The target is a MogA/MoaB family molybdenum cofactor biosynthesis protein from Actinomycetota.

Target sequence: MADLHSSSTHSAASQPDPAPQLEAKVLTVSDGVVHGAREDRSGVALVAAVTAAGFSVVDHQVTADGIENVAASLRSMCDEFSGLVISTGGTGFTHRDLTPEGTKLVIDREAPGLAEAMRLVNPLGRLSRGIAGTAGDAIVVNTPGSTKGCVECFEAIADVLPHAVRLLAGTPTDH

Starting minibinder sequence: QKWKEKVEELIEELREKLPKNGGKSNKELLIRFIKEIKRKPGDDDDDFELIRKLLQRILARAAR

Modelled complex:
């Protein structure tokens, strides 16, 4: 259950000890951003969206497209990290769109329901090759490279991510 | 670059200042910062409007 839903009604019950704020890291995958050809609007929007959902964004990196670049960045970001690692870019059909392939080298288990939910947010979502999975105690999620697309996809799963991260970390939950 | 940095600075400032300053003055600060981020007349930009809405949600969450 998403924390926002269960806590939105200022319950009269006393709050338990505050749950630690969950952390997130954002990765922009874009040749254009790396080479200075365009601004990282998608990465900034994703940082804002993840922050608005209650995560603490502790890292925001940019890497060029390509299997090896994506895998190296994601490995570094997932190393000894419990939280959300979310990327934008490289999920489409061009020959440089290789984020899912790089992500596959890093995750240890797939979480296909998250990726399916993200694809359903609009009709063009069926063209996304993005995946989701676990890497140790981190949840890794790919989102599209457009500013609107990455935010919409994140928002489609934002309510269940805190529960998933806590389960993965071994934190007791009600479900 | 300047655009990204300004937005990230605003996010950090909102996180830092809202509990201390009260919601009303922080809303005025947010409005002022949003005006500063929108640089060019005629550069109507759906990305900027999306970012603005997300910043307002951060402000609302921090004011609770």
């Amino acid at each position: 259950m998403a924390d926002l839903h269960s806590s939105s009604t200022h319950s009269a019950a006393s709050q338990p000890d505050p749950a630690p704020q969950l952390e997130a890291k954002v990765l922009t995958v874009s040749d254009g951003v790396v080479h200075g050809a365009r601004e990282d609007r998608s990465g900034v929007a994703l940082v804002a969206a993840v922050t608005a959902a209650g995560f603490s964004v502790v890292d925001h990196q940019v890497t060029a497209d390509g299997i090896e670049n994506v895998a190296a960045s994601l490995r570094s970001m997932c190393d000894e990290f419990s939280g959300l690692v979310i990327s934008t870019g490289g999920t489409g059909f061009t020959h440089r769109d290789l984020t899912p392939e790089g992500t596959k080298l890093v995750i240890d288990r797939e979480a296909p329901g998250l990726a399916e939910a993200m694809r359903l947010v609009n009709p063009l979502g069926r063209l996304s090759r993005g995946i989701a999975g676990t890497a140790g105690d981190a949840i890794v999620v790919n989102t599209p490279g457009s500013t609107k697309g990455c935010v919409e996809c994140f928002e489609a799963i934002a309510d269940v991510l805190p529960h998933a991260v806590r389960l993965l970390a071994g934190t007791p939950t009600d479900h | 670059q300047k655009w990204k940095e300004k937005v990230e600075e605003l996010i950090e400032e909102l996180r830092e200042k809202l509990p201390k300053n009260g919601g009303k003055s922080n809303k005025e600060l947010l409005i002022r910062f949003i005006k500063e981020i929108k640089r060019k007349p005629g550069d109507d930009d759906d990305d900027f409007e999306l970012i603005r809405k997300l910043l307002q949600r951060i402000l609302a969450r921090a004011a609770r």

All structures and outcomes here are computed predictions about the binding interface, not measurements.

What happens when the starting binder, the first parent sequence, takes Val7Ile, Arg15Glu and Ile51Val? The first two positions, in helix 1, have no steady target contact, while Ile51 in helix 3 rests on target Val44 and Ala45.

Predicted affinity decreases, and the edits are dropped. No reliable binding pose emerges. Valine may cover the nonpolar patch less fully, though the other edits could also contribute.

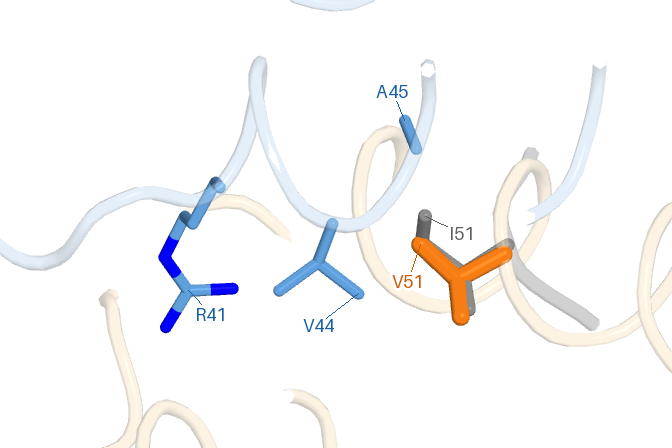
Ile51Val is shown with target Arg41, Val44 and Ala45, the old side chain in gray, the new in orange and target residues in blue. Each close-up shows one of several predicted models, with close polar atoms joined by dashes; only those that persist from model to model count as bonds in the text.

How does the binder respond to Glu36Lys, a charge reversal at a helix 2 position with no lasting target contact?

Predicted affinity increases, and Lys36 joins the parent sequence. The lysine grazes target Glu39, and binder Lys38 gains a backbone hydrogen bond to target Arg41. A positive charge probably suits the nearby glutamate better than a negative one.

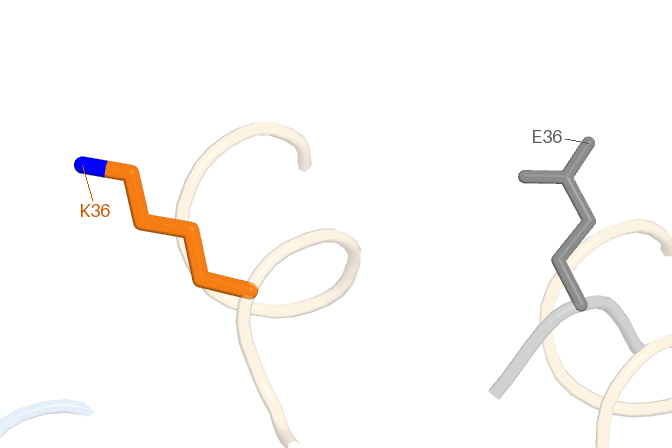
Glu36Lys is shown with the old binder laid onto the new pose and no target residue near enough to draw.

What follows from Leu30Val, Leu50Tyr and Ile58Leu together? Leu30 in helix 2 lies against target Val47 and Ala48. In helix 3, Leu50 meets target Thr147 and Val151, and Ile58 covers target Ala48, Thr51 and Ala52.

Predicted affinity decreases sharply, so the parent sequence stays. The variant cannot be placed with confidence. Reshaping three packing residues may spoil the fit, but no single edit can be blamed.

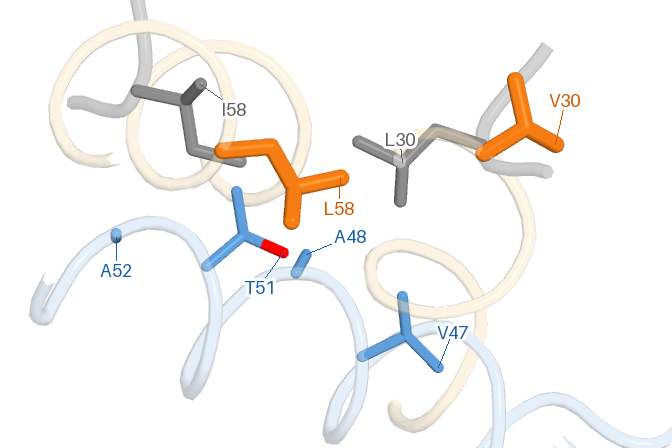
Ile58Leu and Leu30Val, laid onto the earlier pose, appear with target Val47, Ala48, Thr51 and Ala52.

Does Asp43Glu matter, at a binder loop position that makes no steady contact with the target?

Predicted affinity is essentially unchanged, and the edit is not kept. Glutamate finds no partner either, so the same charge on a longer side chain seems to make little difference.

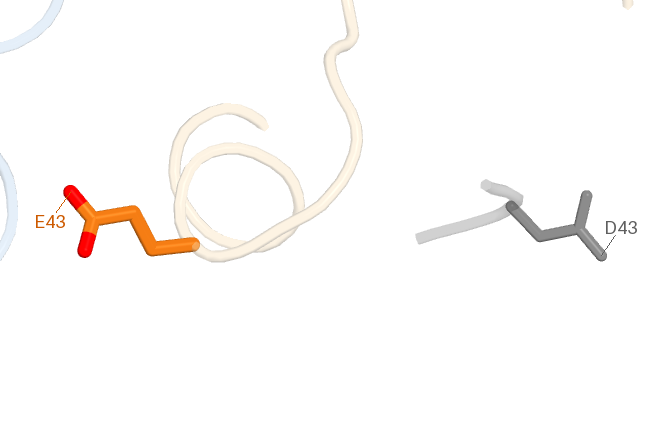
Asp43Glu is shown with the old binder overlaid on the new pose and no target residue within drawing range.

What does Ile58Tyr do, putting an aromatic ring where isoleucine covers target Ala48, Thr51 and Ala52?

It decreases predicted affinity and is set aside. Tyrosine keeps Thr51 and Ala52 but loses Ala48, which binder Leu55 now touches, and binder Leu54 leaves target Ala45. The ring probably disturbs how helix 3 sits.

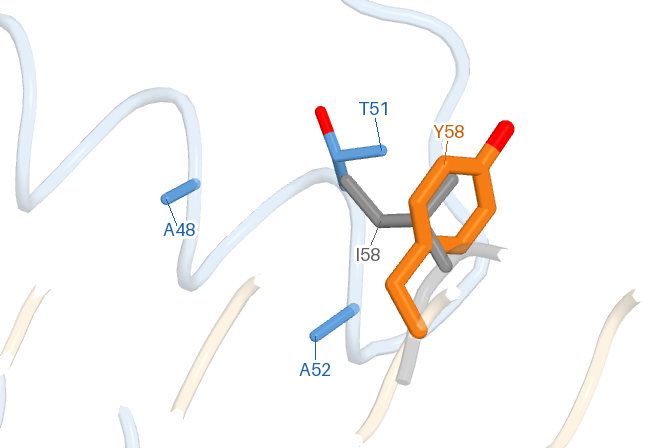
Ile58Tyr appears beside target Ala48, Thr51 and Ala52.

How do Asn26Leu, Phe33Ile and Ile37Ala fare? In helix 2, Asn26 hydrogen-bonds to target Thr51 and touches Val57, while Phe33 lies on target Val44 and His60. Loop residue Ile37 brushes target Glu39, Arg41 and Val44.

Predicted affinity decreases, leaving the parent sequence unchanged. Leu26 only grazes Val57, Ile33 retains just Val44, and Ala37 loses contact. The pose shifts, and the binder loses Leu30's packing and Lys38's hydrogen bond. Smaller side chains at 33 and 37 may be responsible, though neither edit is isolated here.

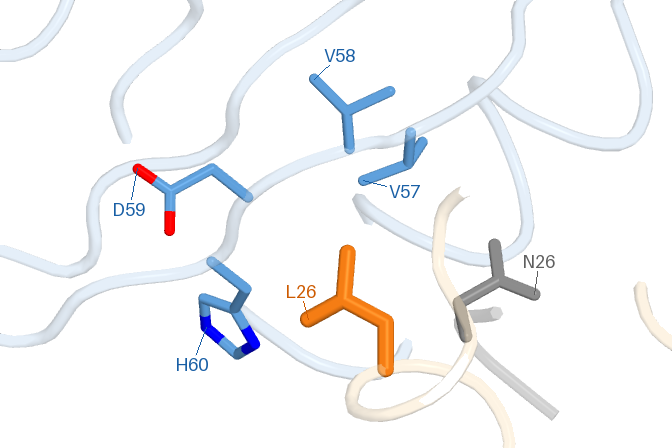
Asn26Leu appears with target Val57, Val58, Asp59 and His60, the old binder laid onto the new pose.

What is the effect of Asp47Asn in helix 3? The aspartate nestles against target Arg41 and Thr147, forming a salt bridge with the first and a hydrogen bond with the second.

A large decrease in predicted affinity rules the edit out, and no dependable pose is found. Asparagine has nearly the same shape but no charge, which points to the salt bridge as an anchor.

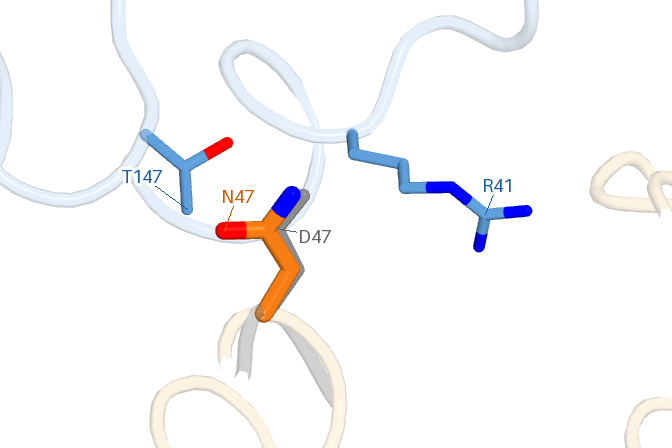
Asp47Asn is shown with target Arg41 and Thr147.

What comes of Lys24Arg, Lys36Tyr and Ile37Tyr? Lys24 in helix 2 has no regular target partner, Lys36 skims target Glu39, and Ile37 lightly touches target Glu39, Arg41 and Val44.

The trial decreases predicted affinity and is not carried forward. Its pose is uncertain, so contacts cannot explain the result. Two bulky rings may be ill suited to this charged loop of the target.

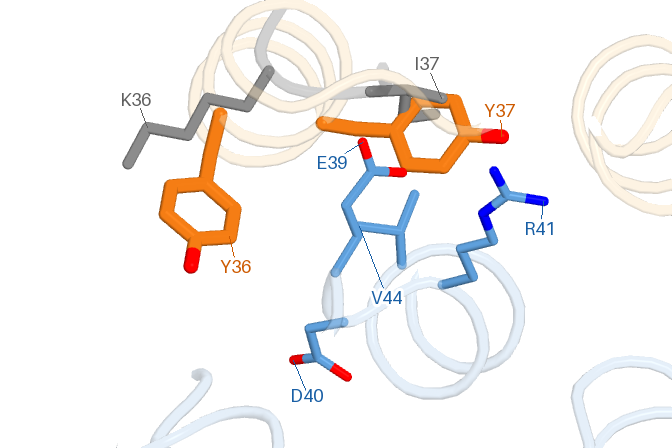
Lys36Tyr and Ile37Tyr appear with target Glu39, Asp40, Arg41 and Val44.

Where do Phe33Tyr, Leu54Val and Arg61Tyr lead? Phe33 contacts target Val44 and His60. In helix 3, Leu54 sits among target Ala45, Ala48, Ala49 and Val151, and Arg61 leans on target Gly54.

Predicted affinity decreases steeply, and all three are discarded. No trustworthy pose results. Valine may be too short to reach across the target's small alanines, although either tyrosine could share the blame.

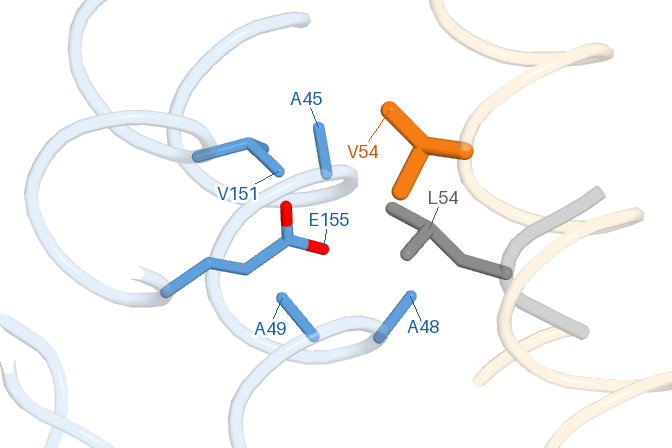
Leu54Val is shown with target Ala45, Ala48, Ala49, Val151 and Glu155.

What happens when Asn26Leu is paired with Arg52Ile? Asn26 hydrogen-bonds to target Thr51 and touches Val57, whereas Arg52 in helix 3 has no steady target contact.

Predicted affinity increases greatly, and both edits enter the parent sequence. Leu26 now presses against Thr51, while Ile52 stays off the target. Binder Leu29 gains target Val44 and Val47, and binder Phe48 gains target Arg41, as Leu30's packing and Lys38's hydrogen bond disappear. This repacking may explain the gain, but Asn26Leu was also part of a losing trial and cannot take sole credit.

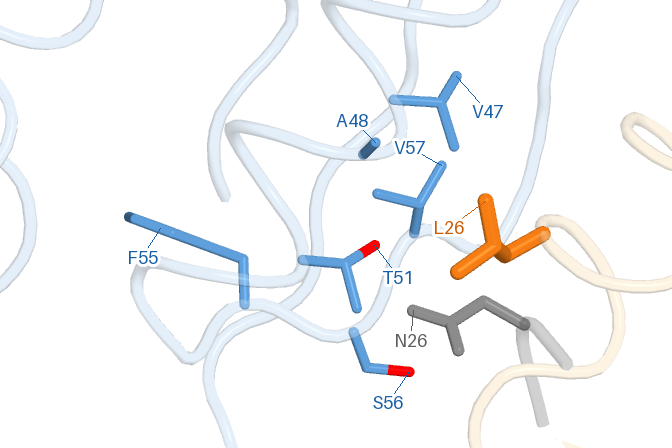
Asn26Leu appears with target Val47, Ala48, Thr51, Phe55, Ser56 and Val57.

How does the binder take Lys27Arg, Leu29Val and Leu50Ile? In helix 2, Lys27 lacks a steady partner and Leu29 touches target Val44 and Val47. Leu50 rests on target Thr147 and Val151.

An increase in predicted affinity makes this the parent sequence. Arg27 remains free, Val29 keeps both valines and adds target His60, and Ile50 keeps Thr147 while trading Val151 for target Lys148. The new nonpolar shapes may fit more closely, but their contributions cannot be separated.

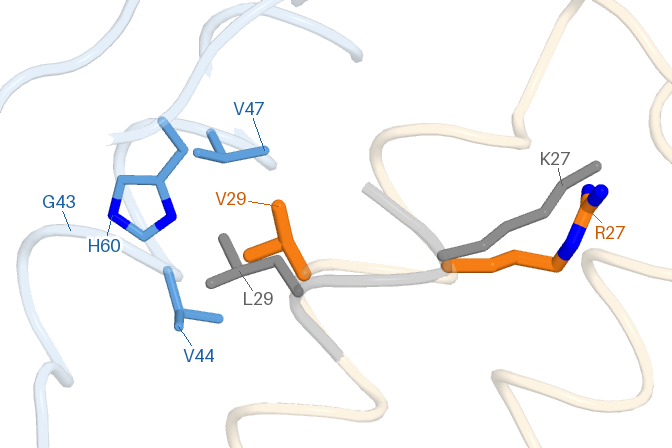
Leu29Val and Lys27Arg are shown with target Gly43, Val44, Val47 and His60.

What do Ser25His, Leu26Asp and Phe48Val bring? Ser25 in helix 2 hydrogen-bonds to the backbone of target Val57, Leu26 now lies on target Ala48, and Phe48 in helix 3 leans on target Arg41.

They decrease predicted affinity and are dropped. His25 touches target Val58, Asp26 hydrogen-bonds to target Thr51 and the Val57 backbone, and Val48 hardly reaches Arg41. Binder Leu30 regains target Val47 and Ala48, while binder Phe33 loses target Glu39. The new bonds apparently do not make up for the lost contacts.

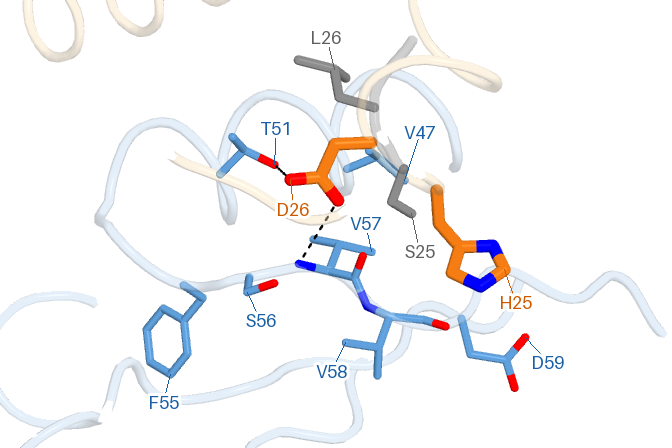
Leu26Asp and Ser25His appear with target residues including Thr51, Val57 and Val58.

What does Phe33Ile do alone? In the current parent sequence, the ring spans target Glu39, Asp40, Arg41 and Val44.

Predicted affinity decreases markedly, so Phe33 stays. Isoleucine touches target Val44 and Ala48 but misses the loop residues, and binder Ser25, Leu26 and Val29 lose target Val57, Ala48 and His60, respectively. The broad ring probably helps seat helix 2.

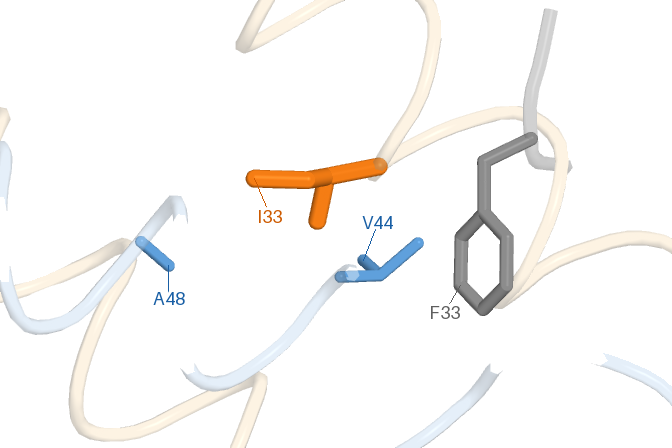
Phe33Ile appears with target Val44 and Ala48, the old binder overlaid on the new pose.

And if Phe33Ile comes with Gln56Arg and Ile58Thr? Phe33 covers target Glu39 through Arg41 and Val44, Gln56 in helix 3 has no lasting contact, and Ile58 meets target Ala48, Thr51 and Ala52.

The decrease in predicted affinity is again large, and nothing is kept. Ile33 sits on target Val47 and Ala48, Arg56 finds no partner, and Thr58 holds only Ala52. Binder Ser25, Leu26 and Val29 also lose contacts. Removing the ring may suffice to explain this, and the smaller, polar threonine may add to it.

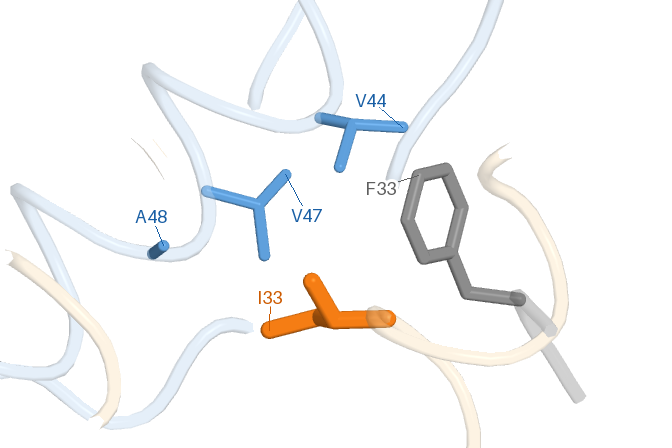
Phe33Ile is shown with target Val44, Val47 and Ala48, the old binder laid onto the new pose.

How does Ile58Gln fare, placing an amide where isoleucine touches target Ala48, Thr51 and Ala52?

Predicted affinity decreases strongly, and the parent sequence stands. Glutamine retains only Thr51. Like tyrosine and threonine, it leaves part of the patch uncovered, suggesting that these alanines favor a compact, nonpolar partner.

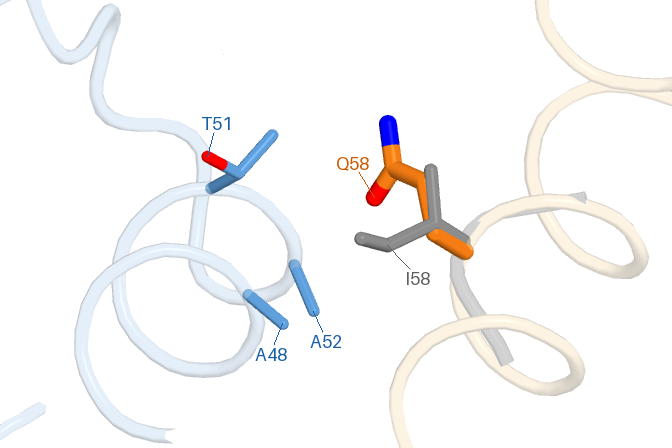
Ile58Gln appears beside target Ala48, Thr51 and Ala52.

What results from Phe33Met, which puts a flexible nonpolar chain where the ring meets target Glu39, Asp40, Arg41 and Val44?

The edit greatly decreases predicted affinity and is rejected. Methionine keeps only Val44, and binder Leu26 loses target Ala48. As with isoleucine, being hydrophobic seems insufficient without the ring's breadth.

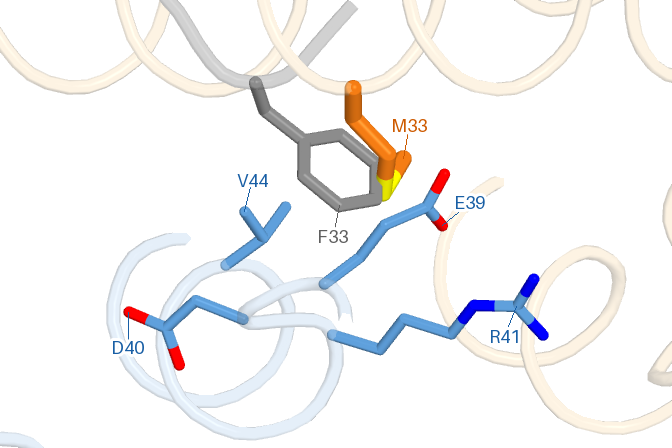
Phe33Met is shown with target Glu39, Asp40, Arg41 and Val44.

The best design overall carries Asn26Leu, Lys27Arg, Leu29Val, Glu36Lys, Leu50Ile and Arg52Ile. Its interface is confidently modelled, and its predicted affinity is far above that of the starting binder.

Final sequence: QKWKEKVEELIEELREKLPKNGGKSLREVLIRFIKKIKRKPGDDDDDFEIIIKLLQRILARAAR

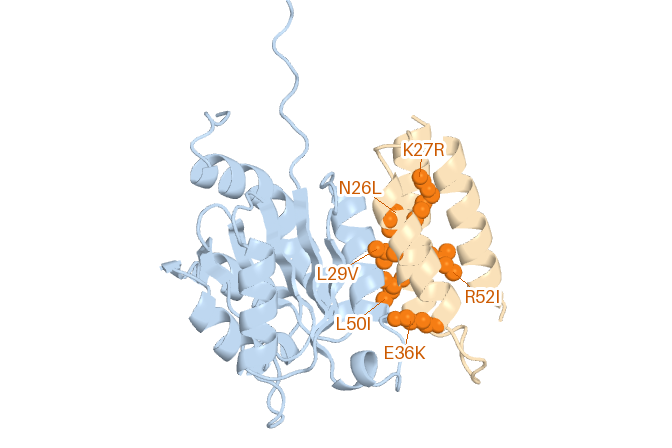
The whole final complex shows the target in pale blue, the binder in pale orange and side chains that differ from the start as orange spheres.

Against this target, the predictions favor two binder helices covering the small, mostly nonpolar side chains from target Val44 to Ala52. The clearest preferences are a negative charge at binder position 47 for target Arg41, a phenylalanine ring at 33 reaching the adjacent target loop, and a compact hydrophobic isoleucine at 58. Binder Leu26, Val29, Phe48, Ile50, Ile51 and Leu54 supply further nonpolar packing, though they are tested only in combination, and lysine is favored over glutamate at 36. Binder Ser25 and Arg61 hydrogen-bond to the target backbone, and binder Arg57 forms a salt bridge with target Glu155. The predictions argue against neutralizing Asp47, replacing Phe33 with a nonaromatic side chain, or putting a polar or bulky residue at 58.